An arginine on a helix of the target, an anti-sigma factor antagonist from Flavobacteriales, was the focus of this site: a nanobody met it with a salt bridge and with hydrogen bonds involving backbone atoms. No experiment stands behind the structures or binding outcomes described here; all are computed predictions.

Target sequence: MNLKFSTIIEGDCSIVMLSGKILSDGDIEGLSNHIDQLTNWKVIFDLSQLSHINSSGISVFVKTMTKCRINHGDLMITNPNKMISQLFEITKMNEVFTIQNSNEAALNQFK

Starting nanobody: QVQLVESGGGSVQAGGSLRLSCAASGYTLSTKEVAWFRQAPGKGDERVAVIIGLVSISNYADSVKGRFTISQDNAKNTVYLQMNSLKPEDTALYYCASKSPKALLDDYENWGQGTQVTVSS

Structure prediction before any mutation:
């Protein structure tokens, strides 16, 4: 496992902190299982300690967004590094995700 | 002039199937988020399915999961809702809506007028 994640609750929002790398099927399965156990549908993925993501990881992010939206919430992405930001641009995920510069900005937009 | 037009509704007996269509004109659906909603008598609107067109990733409300399938045909600029194993509680006005995936939660930009689905027991 190259990925670690933890969640804190801020009001009605879940902040999921991702650290390390999303590379393997095990990383993706672990993240998906963690997401399935969330209780709040206003979700922030904090990428400040995430160094790498693959295409399957991006698909899990989009799937999470659709799950949140079905349940009257949303997904916001915060703090992607330069390499991940460039990957989002190449894959057109900057047209799909709401990306914020800080968790505070994302929390404020949920208000 | 932009439009979404639903078709394929009707009456069917319980256990039956219907396929709804949501056809767009004046703009392209393939980069949009498209959702199917239903309005049943005495209930609020329910978002039953959503698809993110750019990546063809979808999700469903628990009430329809395993029975309904959302799909897209980009050549026809159309999104479908295949509804199988229909139940009387699926009786509703079904309508589609589209938005930019980045738009806020319920800020749908274009809405169809709806197509009635009636499921008799």
């Amino acid at each position: 496992m190259n990925l670690k994640f933890s969640t804190i609750i801020e009001g009605d929002c879940s902040i999921v902190m991702l650290s390390g790398k999303i590379l393997s099927d095990g990383d993706i399965e672990g993240l998906s299982n963690h997401i399935d156990q969330l209780t709040n549908w206003k979700v922030i993925f904090d990428l400040s300690q995430l160094s790498h993501i693959n295409s399957s990881g991006i698909s899990v992010f989009v799937k999470t967004m659709t799950k949140c939206r079905i349940n009257h919430g949303d997904l916001m992405i915060t703090n992607p590094n330069k390499m991940i930001s460039q990957l989002f641009e190449i894959t057109k995920m900057n047209e799909v995700f709401t990306i914020q510069n800080s968790n505070e900005a994302a929390l404020n937009q949920f208000k | 002039q932009v439009q979404l037009v639903e078709s394929g509704g009707g009456s069917v007996q319980a256990g039956g199937s219907l396929r709804l269509s949501c056809a767009a004109s004046g703009y392209t659906l393939s980069t949009k988020e498209v959702a199917w909603f239903r309005q049943a008598p005495g209930k609020g609107d329910e978002r039953v399915a959503v698809i993110i067109g750019l990546v063809s990733i979808s999700n469903y409300a628990d009430s329809v999961k395993g029975r309904f399938t959302i799909s897209q045909d980009n050549a026809k600029n159309t999104v479908y809702l295949q509804m199988n194993s229909l139940k009387p509680e699926d009786t509703a006005l079904y309508y589609c809506a589209s938005k930019s995936p980045k738009a806020l939660l319920d800020d749908y930009e274009n809405w169809g007028q709806g197509t009635q689905v009636t499921v008799s027991s």

Numbering runs sequentially along each chain, without an antibody scheme, and every replacement was in the binder. At the start, binder Glu33 in CDR1, framework Arg47 and Pro101 in CDR3 surrounded that arginine, target Arg69. CDR2 lay along the same helix, while CDR3 reached target residues 94 to 96.

Step 1 made Ile52→Tyr/Ser58→Glu in CDR2. Ile52 had rested on target Val62, Met65 and Thr66, and Ser58 had a backbone hydrogen bond with target Lys63. Carrying this pair, the binder was predicted to attach far less firmly than the start. No reliable pose emerged; perhaps the ring was too large for the helix face.

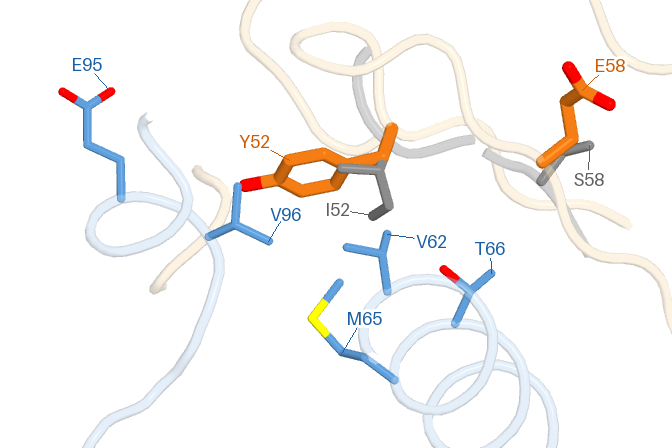
Ile52→Tyr/Ser58→Glu near target Val62, Met65 and Thr66, with old side chains gray, new ones orange and target residues blue. These views use one predicted model apiece and draw its polar contacts as dashes; some don't hold up in repeat predictions, and the text doesn't count them.

Step 2 made Ala103→Arg/Leu105→Gly in CDR3, where Ala103 had grazed target Arg69 and Leu105 had leaned on target Gly73. The pair improved predicted binding and became the running best. Arg103 still only grazed Arg69, but Gly105 gained a backbone hydrogen bond with target Asp74, and binder Leu54 reached target Met93. Shedding the leucine may have let the loop settle closer.

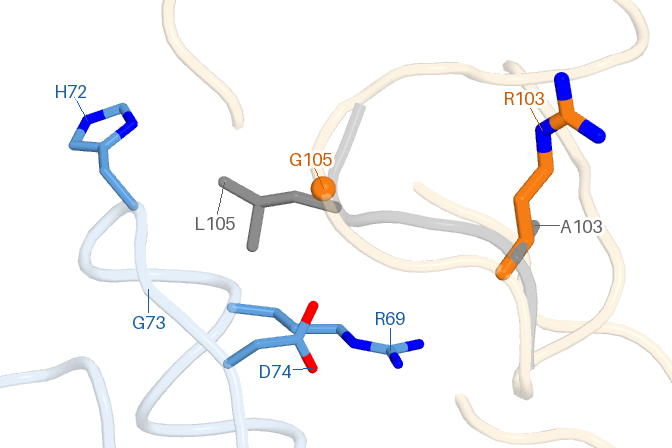
Ala103→Arg/Leu105→Gly beside target Arg69, Gly73 and Asp74.

Step 3 tried Val50→Tyr/Lys102→Arg. Val50 in CDR2 had covered target Thr66 and Ile70; Lys102 in CDR3 had touched target Glu95 and hydrogen-bonded with Asn94 and Thr98. The binder came out likely far looser than the running best. Arg102 kept those contacts, but Tyr50 left its patch, the pose shifted and binder Arg47 lost its hold, suggesting that the ring did not fit.

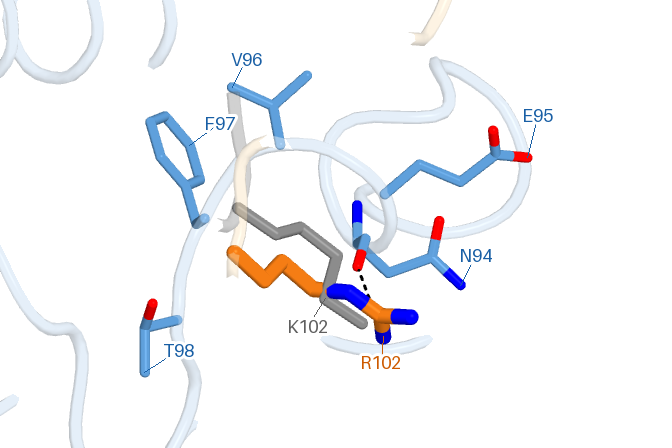
Lys102→Arg among target Asn94, Glu95, Val96, Phe97 and Thr98.

Step 4 tried Leu104→Pro/Gly105→Leu in CDR3. Leu104 had lain against target Asp74, Thr98 and Gln109, next to the Gly105 bond with Asp74. In silico, affinity fell. Pro104 made no lasting contact, and Leu105 traded the bond for contact with target Arg69, His72 and Gly73, apparently a poor exchange.

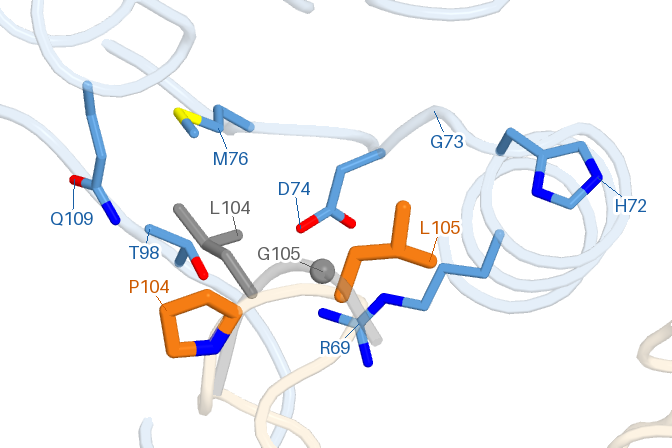
Leu104→Pro/Gly105→Leu near target Arg69, His72, Gly73 and Asp74.

Step 5 introduced Asn59→Trp/Leu104→Tyr. Asn59 in CDR2 had hydrogen-bonded to target Thr66 and touched Lys67; Leu104 had lain by target Asp74. The variant was predicted to attach about as firmly as the running best, which stayed. In a shifted pose, Trp59 reached target Ile70 and Tyr104 reached target Met76 and Phe110, while binder Val50 lost its contacts. Gains and losses may have cancelled.

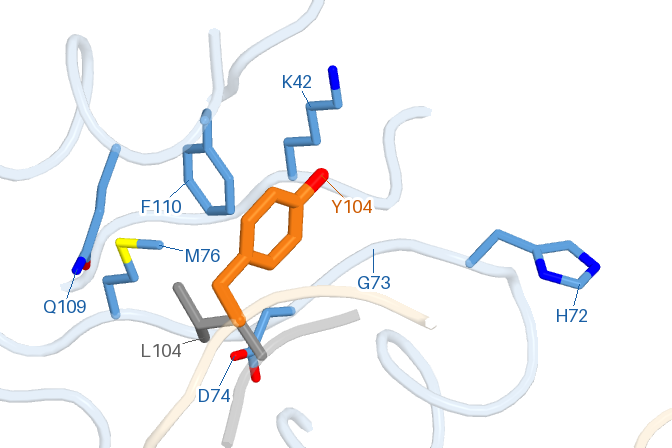
Leu104→Tyr near target Asp74, Met76, Gln109 and Phe110.

Step 6 made Glu33→Asp/Ser58→Lys, altering the salt-bridge partner of target Arg69 and the residue bonded to target Lys63. This severely impaired predicted binding. Asp33 kept the bridge, but Lys58 had no stable contact, and binder Arg47 and Val50 lost some packing. A shorter acid may have strained the fit, or the new lysine may have been repelled by Lys63.

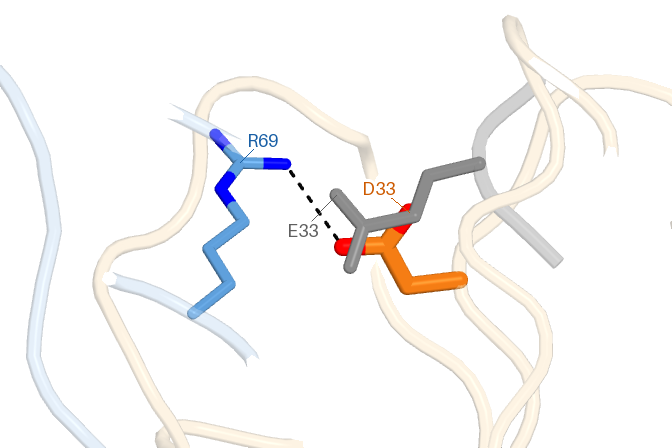
Glu33→Asp opposite target Arg69.

Step 7 made Val55→Ile/Lys102→Thr. Val55 in CDR2 had touched target Val62, and Lys102 had hydrogen-bonded to the target's Asn94 backbone. The result was likely much looser than the running best. Ile55 added target Met93 and Val96, but binder Ile52 lost its helix contacts, possibly crowded out. Thr102, much shorter than lysine, missed Asn94.

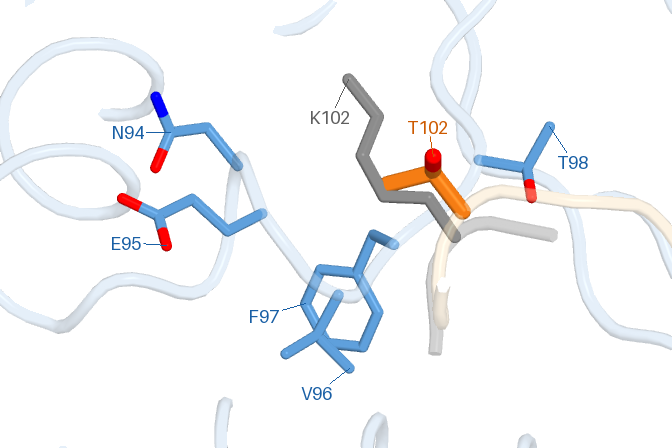
Lys102→Thr beside target Asn94, Glu95, Val96 and Thr98.

Step 8 tested Pro101→Ala/Leu104→Asn. Pro101 had a backbone bond with target Arg69 and touched Val96; Leu104 had met target Asp74, Thr98 and Gln109. Computed affinity dropped sharply. Ala101 kept its contacts and Asn104 bonded to the target's Gly73 backbone, but the pose moved and binder Glu33 and Arg47 lost Arg69. The loop may have needed proline's stiffness or leucine's nonpolar surface.

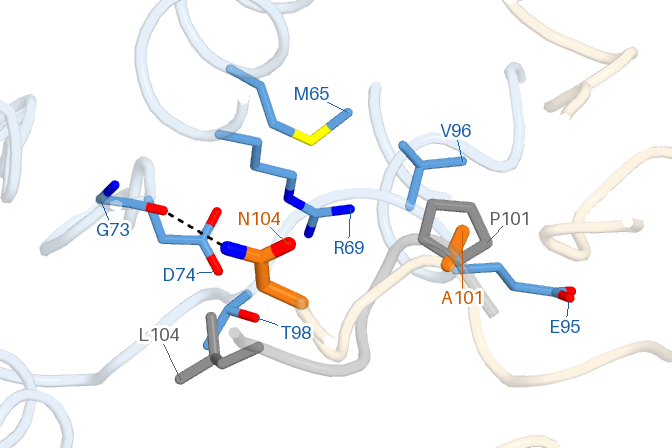
Pro101→Ala/Leu104→Asn near target Arg69, Gly73, Asp74 and Val96.

Step 9 combined Val55→Ile/Leu104→Gly, at the contacts with target Val62 and with target Asp74, Thr98 and Gln109, respectively. So altered, the binder was expected to attach far less firmly. It had no dependable pose to inspect, although glycine necessarily removed the leucine's packing surface.

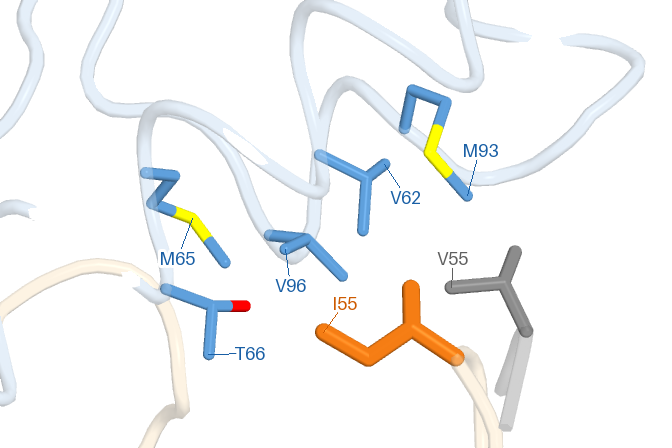
Val55→Ile near target Val62, Met93 and Val96.

Step 10 made Glu33→Ala/Lys102→Phe, replacing the charged residues that had faced target Arg69 and Glu95. Predicted binding suffered greatly. The binder took a different pose, with Ala33 out of contact and Phe102 on target Ile8. Losing both polar anchors probably released it from the site.

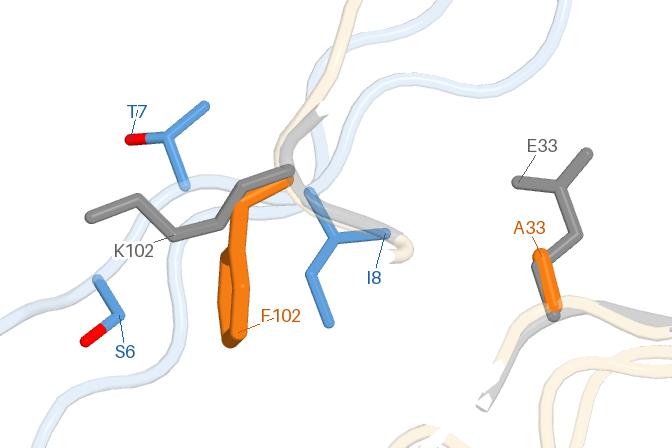
Glu33→Ala/Lys102→Phe with target Ser6, Thr7 and Ile8, the old binder laid onto the new pose.

Step 11 tried Glu33→Asp/Arg103→Lys; the glutamate had paired with target Arg69, which Arg103 only brushed. The binder was likely far looser than the running best. The bridge survived and Lys103 remained peripheral, yet binder Ile52 lost target Val62, and binder Leu54 lost target Lys92 and Met93. As in step 6, a shorter acid may have pulled the interface out of register.

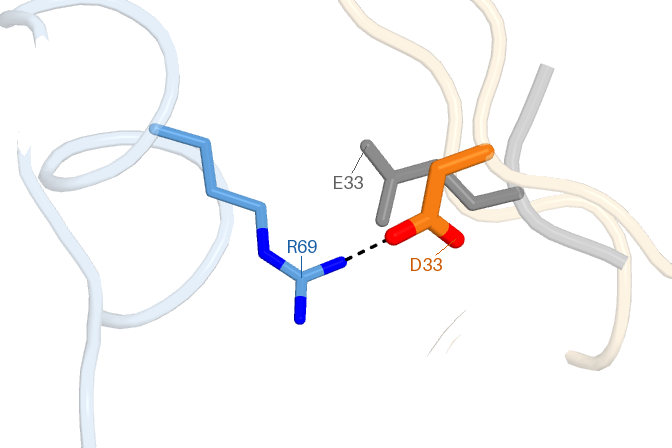
Glu33→Asp facing target Arg69.

Step 12 tried Val55→Leu/Asp106→Thr. Val55 had met target Val62, and Asp106 in CDR3 had skimmed target His72. In silico, affinity fell steeply, and no trustworthy pose was found. Every enlargement of Val55 had now fared badly, hinting at limited room, though each had a companion replacement.

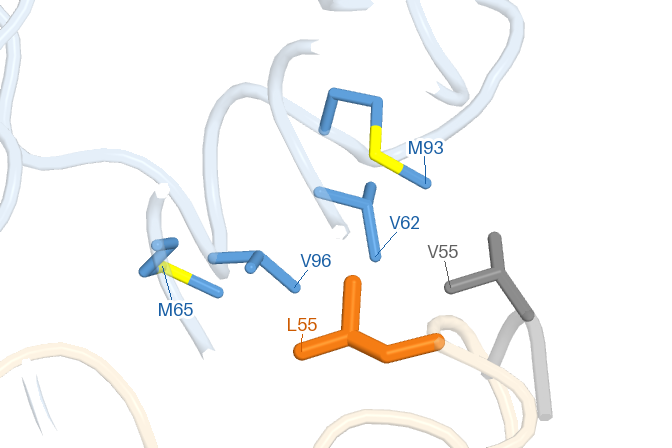
Val55→Leu near target Val62, Met65, Met93 and Val96.

Step 13 made Gly53→Val/Leu54→Ile in CDR2. Gly53 had no regular target contact, and Leu54 had rested on target Lys92 and Met93. With these, the binder was predicted to attach more firmly, and it became the running best. Val53 made no lasting contact, Ile54 kept only Lys92, and binder Asp106 gained a hydrogen bond to target His72. The contacts explain little; valine may have stiffened the loop.

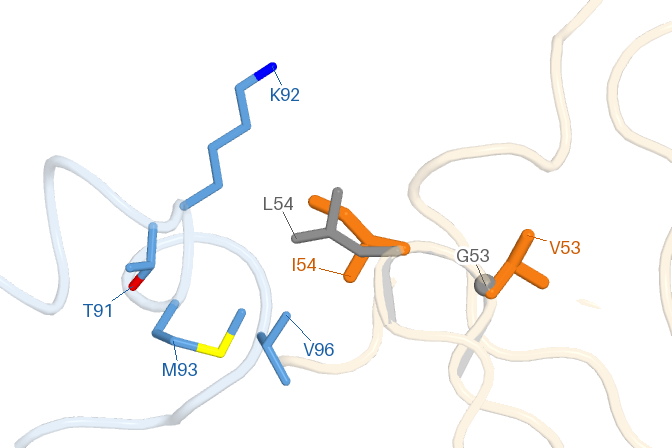
Gly53→Val/Leu54→Ile near target Lys92 and Met93.

Step 14 made Arg103→Lys/Gly105→Leu, where Arg103 had grazed target Arg69 and Gly105 had bonded with target Asp74. The pair impaired predicted binding. Lys103 gained a backbone bond with Arg69 and Leu105 kept the Asp74 bond, but binder Asp106 lost its bond to target His72. Bulk at 105 may have disturbed the neighbouring stretch of loop.

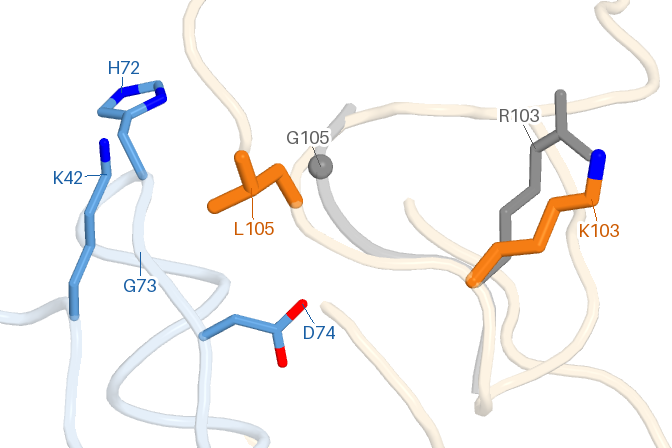
Arg103→Lys/Gly105→Leu beside target His72, Gly73 and Asp74.

Step 15 tested Asn59→Trp/Lys99→Ser. Asn59 had bonded to target Thr66, while Lys99 in CDR3 had sat near the like charge of target Arg69. The variant was likely much looser than the running best. Trp59 lay on target Thr66 and Ile70, Ser99 lost contact, and binder Arg47 released Arg69. Since step 5 tolerated the tryptophan, albeit with another partner, Lys99 may have had a structural role.

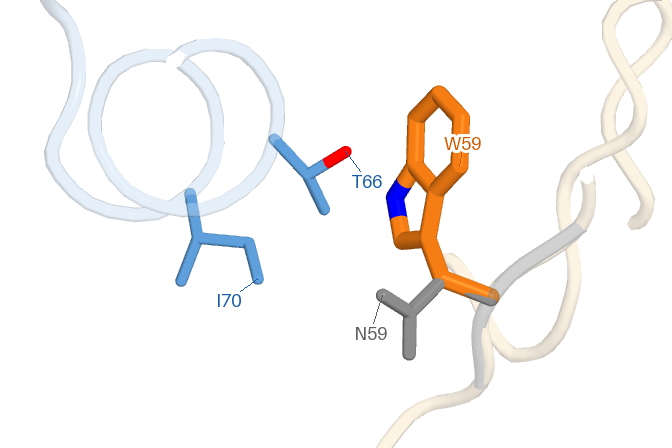
Asn59→Trp with target Thr66 and Ile70, the old binder laid onto the new pose.

Step 16 made Ile54→Leu/Ser100→Asn. Ile54 had touched target Lys92, and Ser100 in CDR3 had no steady partner. Computed affinity rose, making this the running best. The restored Leu54 still met Lys92, and Asn100 just reached target Glu95. Such small contact changes do not explain the gain.

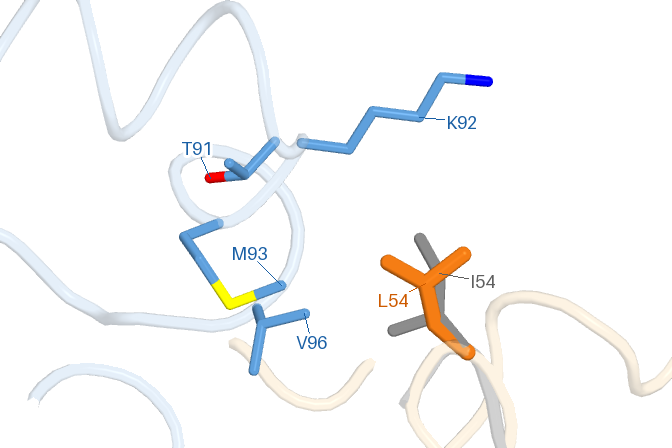
Ile54→Leu near target Lys92 and Met93.

Step 17 tried Val50→Tyr/Ser58→Ile, at the contacts with target Thr66 and Ile70 and with target Lys63, respectively. Carrying both, the binder was predicted to attach far less firmly. The pose shifted, Tyr50 merely brushed target Arg69, Ile58 lost contact and binder Arg47 lost its hydrogen bond. The echo of step 3 suggests that tyrosine was too big here.

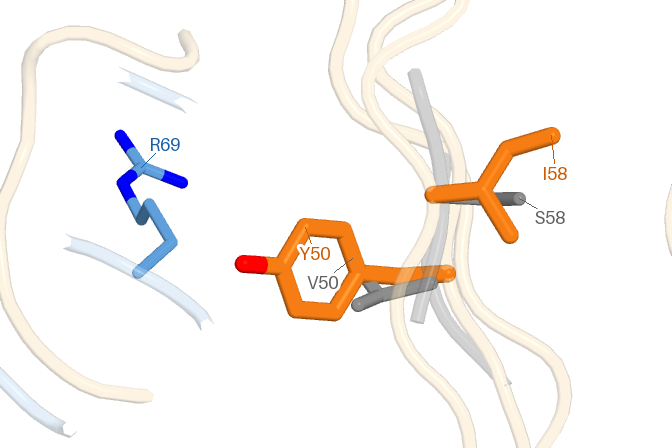
Val50→Tyr/Ser58→Ile near target Arg69, the old binder laid onto the new pose.

Step 18 made Ile57→Leu/Asp106→Asn. Ile57 in CDR2 had covered target Ser59, Val62 and Lys63, and Asp106 had hydrogen-bonded to target His72. Predicted binding weakened. Leu57 kept the same partners, whereas Asn106 lost the bond, perhaps because a neutral amide accepts hydrogen bonds less strongly than a carboxylate.

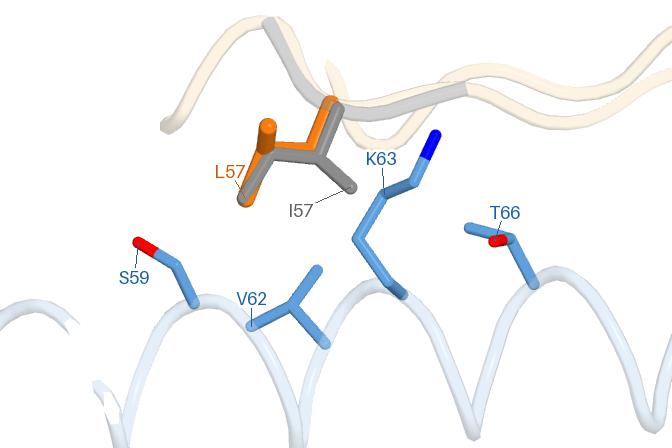
Ile57→Leu against target Ser59, Val62 and Lys63.

Step 19 made Glu33→Tyr/Pro101→Trp, replacing the salt bridge and a backbone-bonded contact with target Arg69. The binder came out likely far looser than the running best, with no credible pose. Removing the acid while adding large rings probably left no good way to seat the arginine.

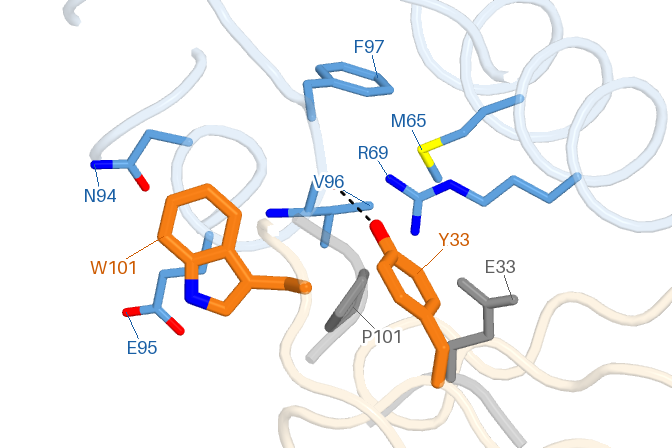
Glu33→Tyr/Pro101→Trp near target Met65, Arg69 and Val96.

The best design overall came from step 16 and carried Gly53→Val/Ser100→Asn/Ala103→Arg/Leu105→Gly. Its modelled interface was confident, and it was predicted to bind far better than the start.

Final nanobody: QVQLVESGGGSVQAGGSLRLSCAASGYTLSTKEVAWFRQAPGKGDERVAVIIVLVSISNYADSVKGRFTISQDNAKNTVYLQMNSLKPEDTALYYCASKNPKRLGDDYENWGQGTQVTVSS

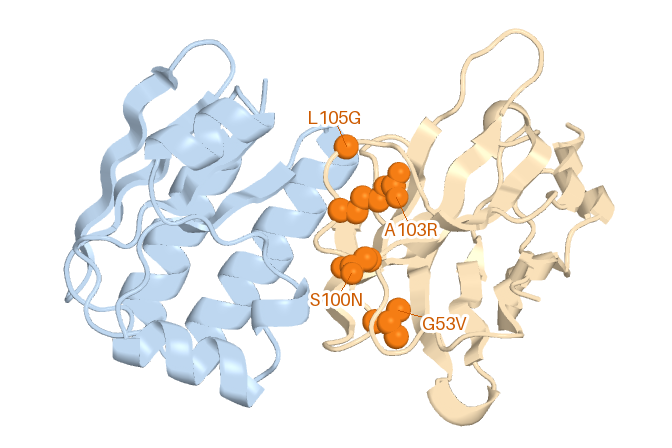
The final complex, target pale blue and binder pale orange, with side chains that differ from the start as orange spheres.

Because replacements always came in pairs, single-position preferences remain inferences. Around target Arg69, the predictions favored binder Glu33 at full length, supported by Arg47 and Pro101, with Lys99 left in place despite its charge. Along the target helix from Val62 to Ile70, they favored compact aliphatic side chains at binder positions 50, 52, 55 and 57, with small polar Ser58 and Asn59 at the edge.

In CDR3, they favored a long basic residue at 102 toward target Asn94 and Glu95, a sizeable hydrophobic one at 104, glycine at 105 beside target Asp74, and aspartate at 106 for target His72. Binder Val53, Asn100 and Arg103 accompanied predicted gains without firm contacts of their own. The predictions argued against shortening or neutralizing Glu33, placing rings at 50 or 52, enlarging 55 or 58, and restoring bulk at 105.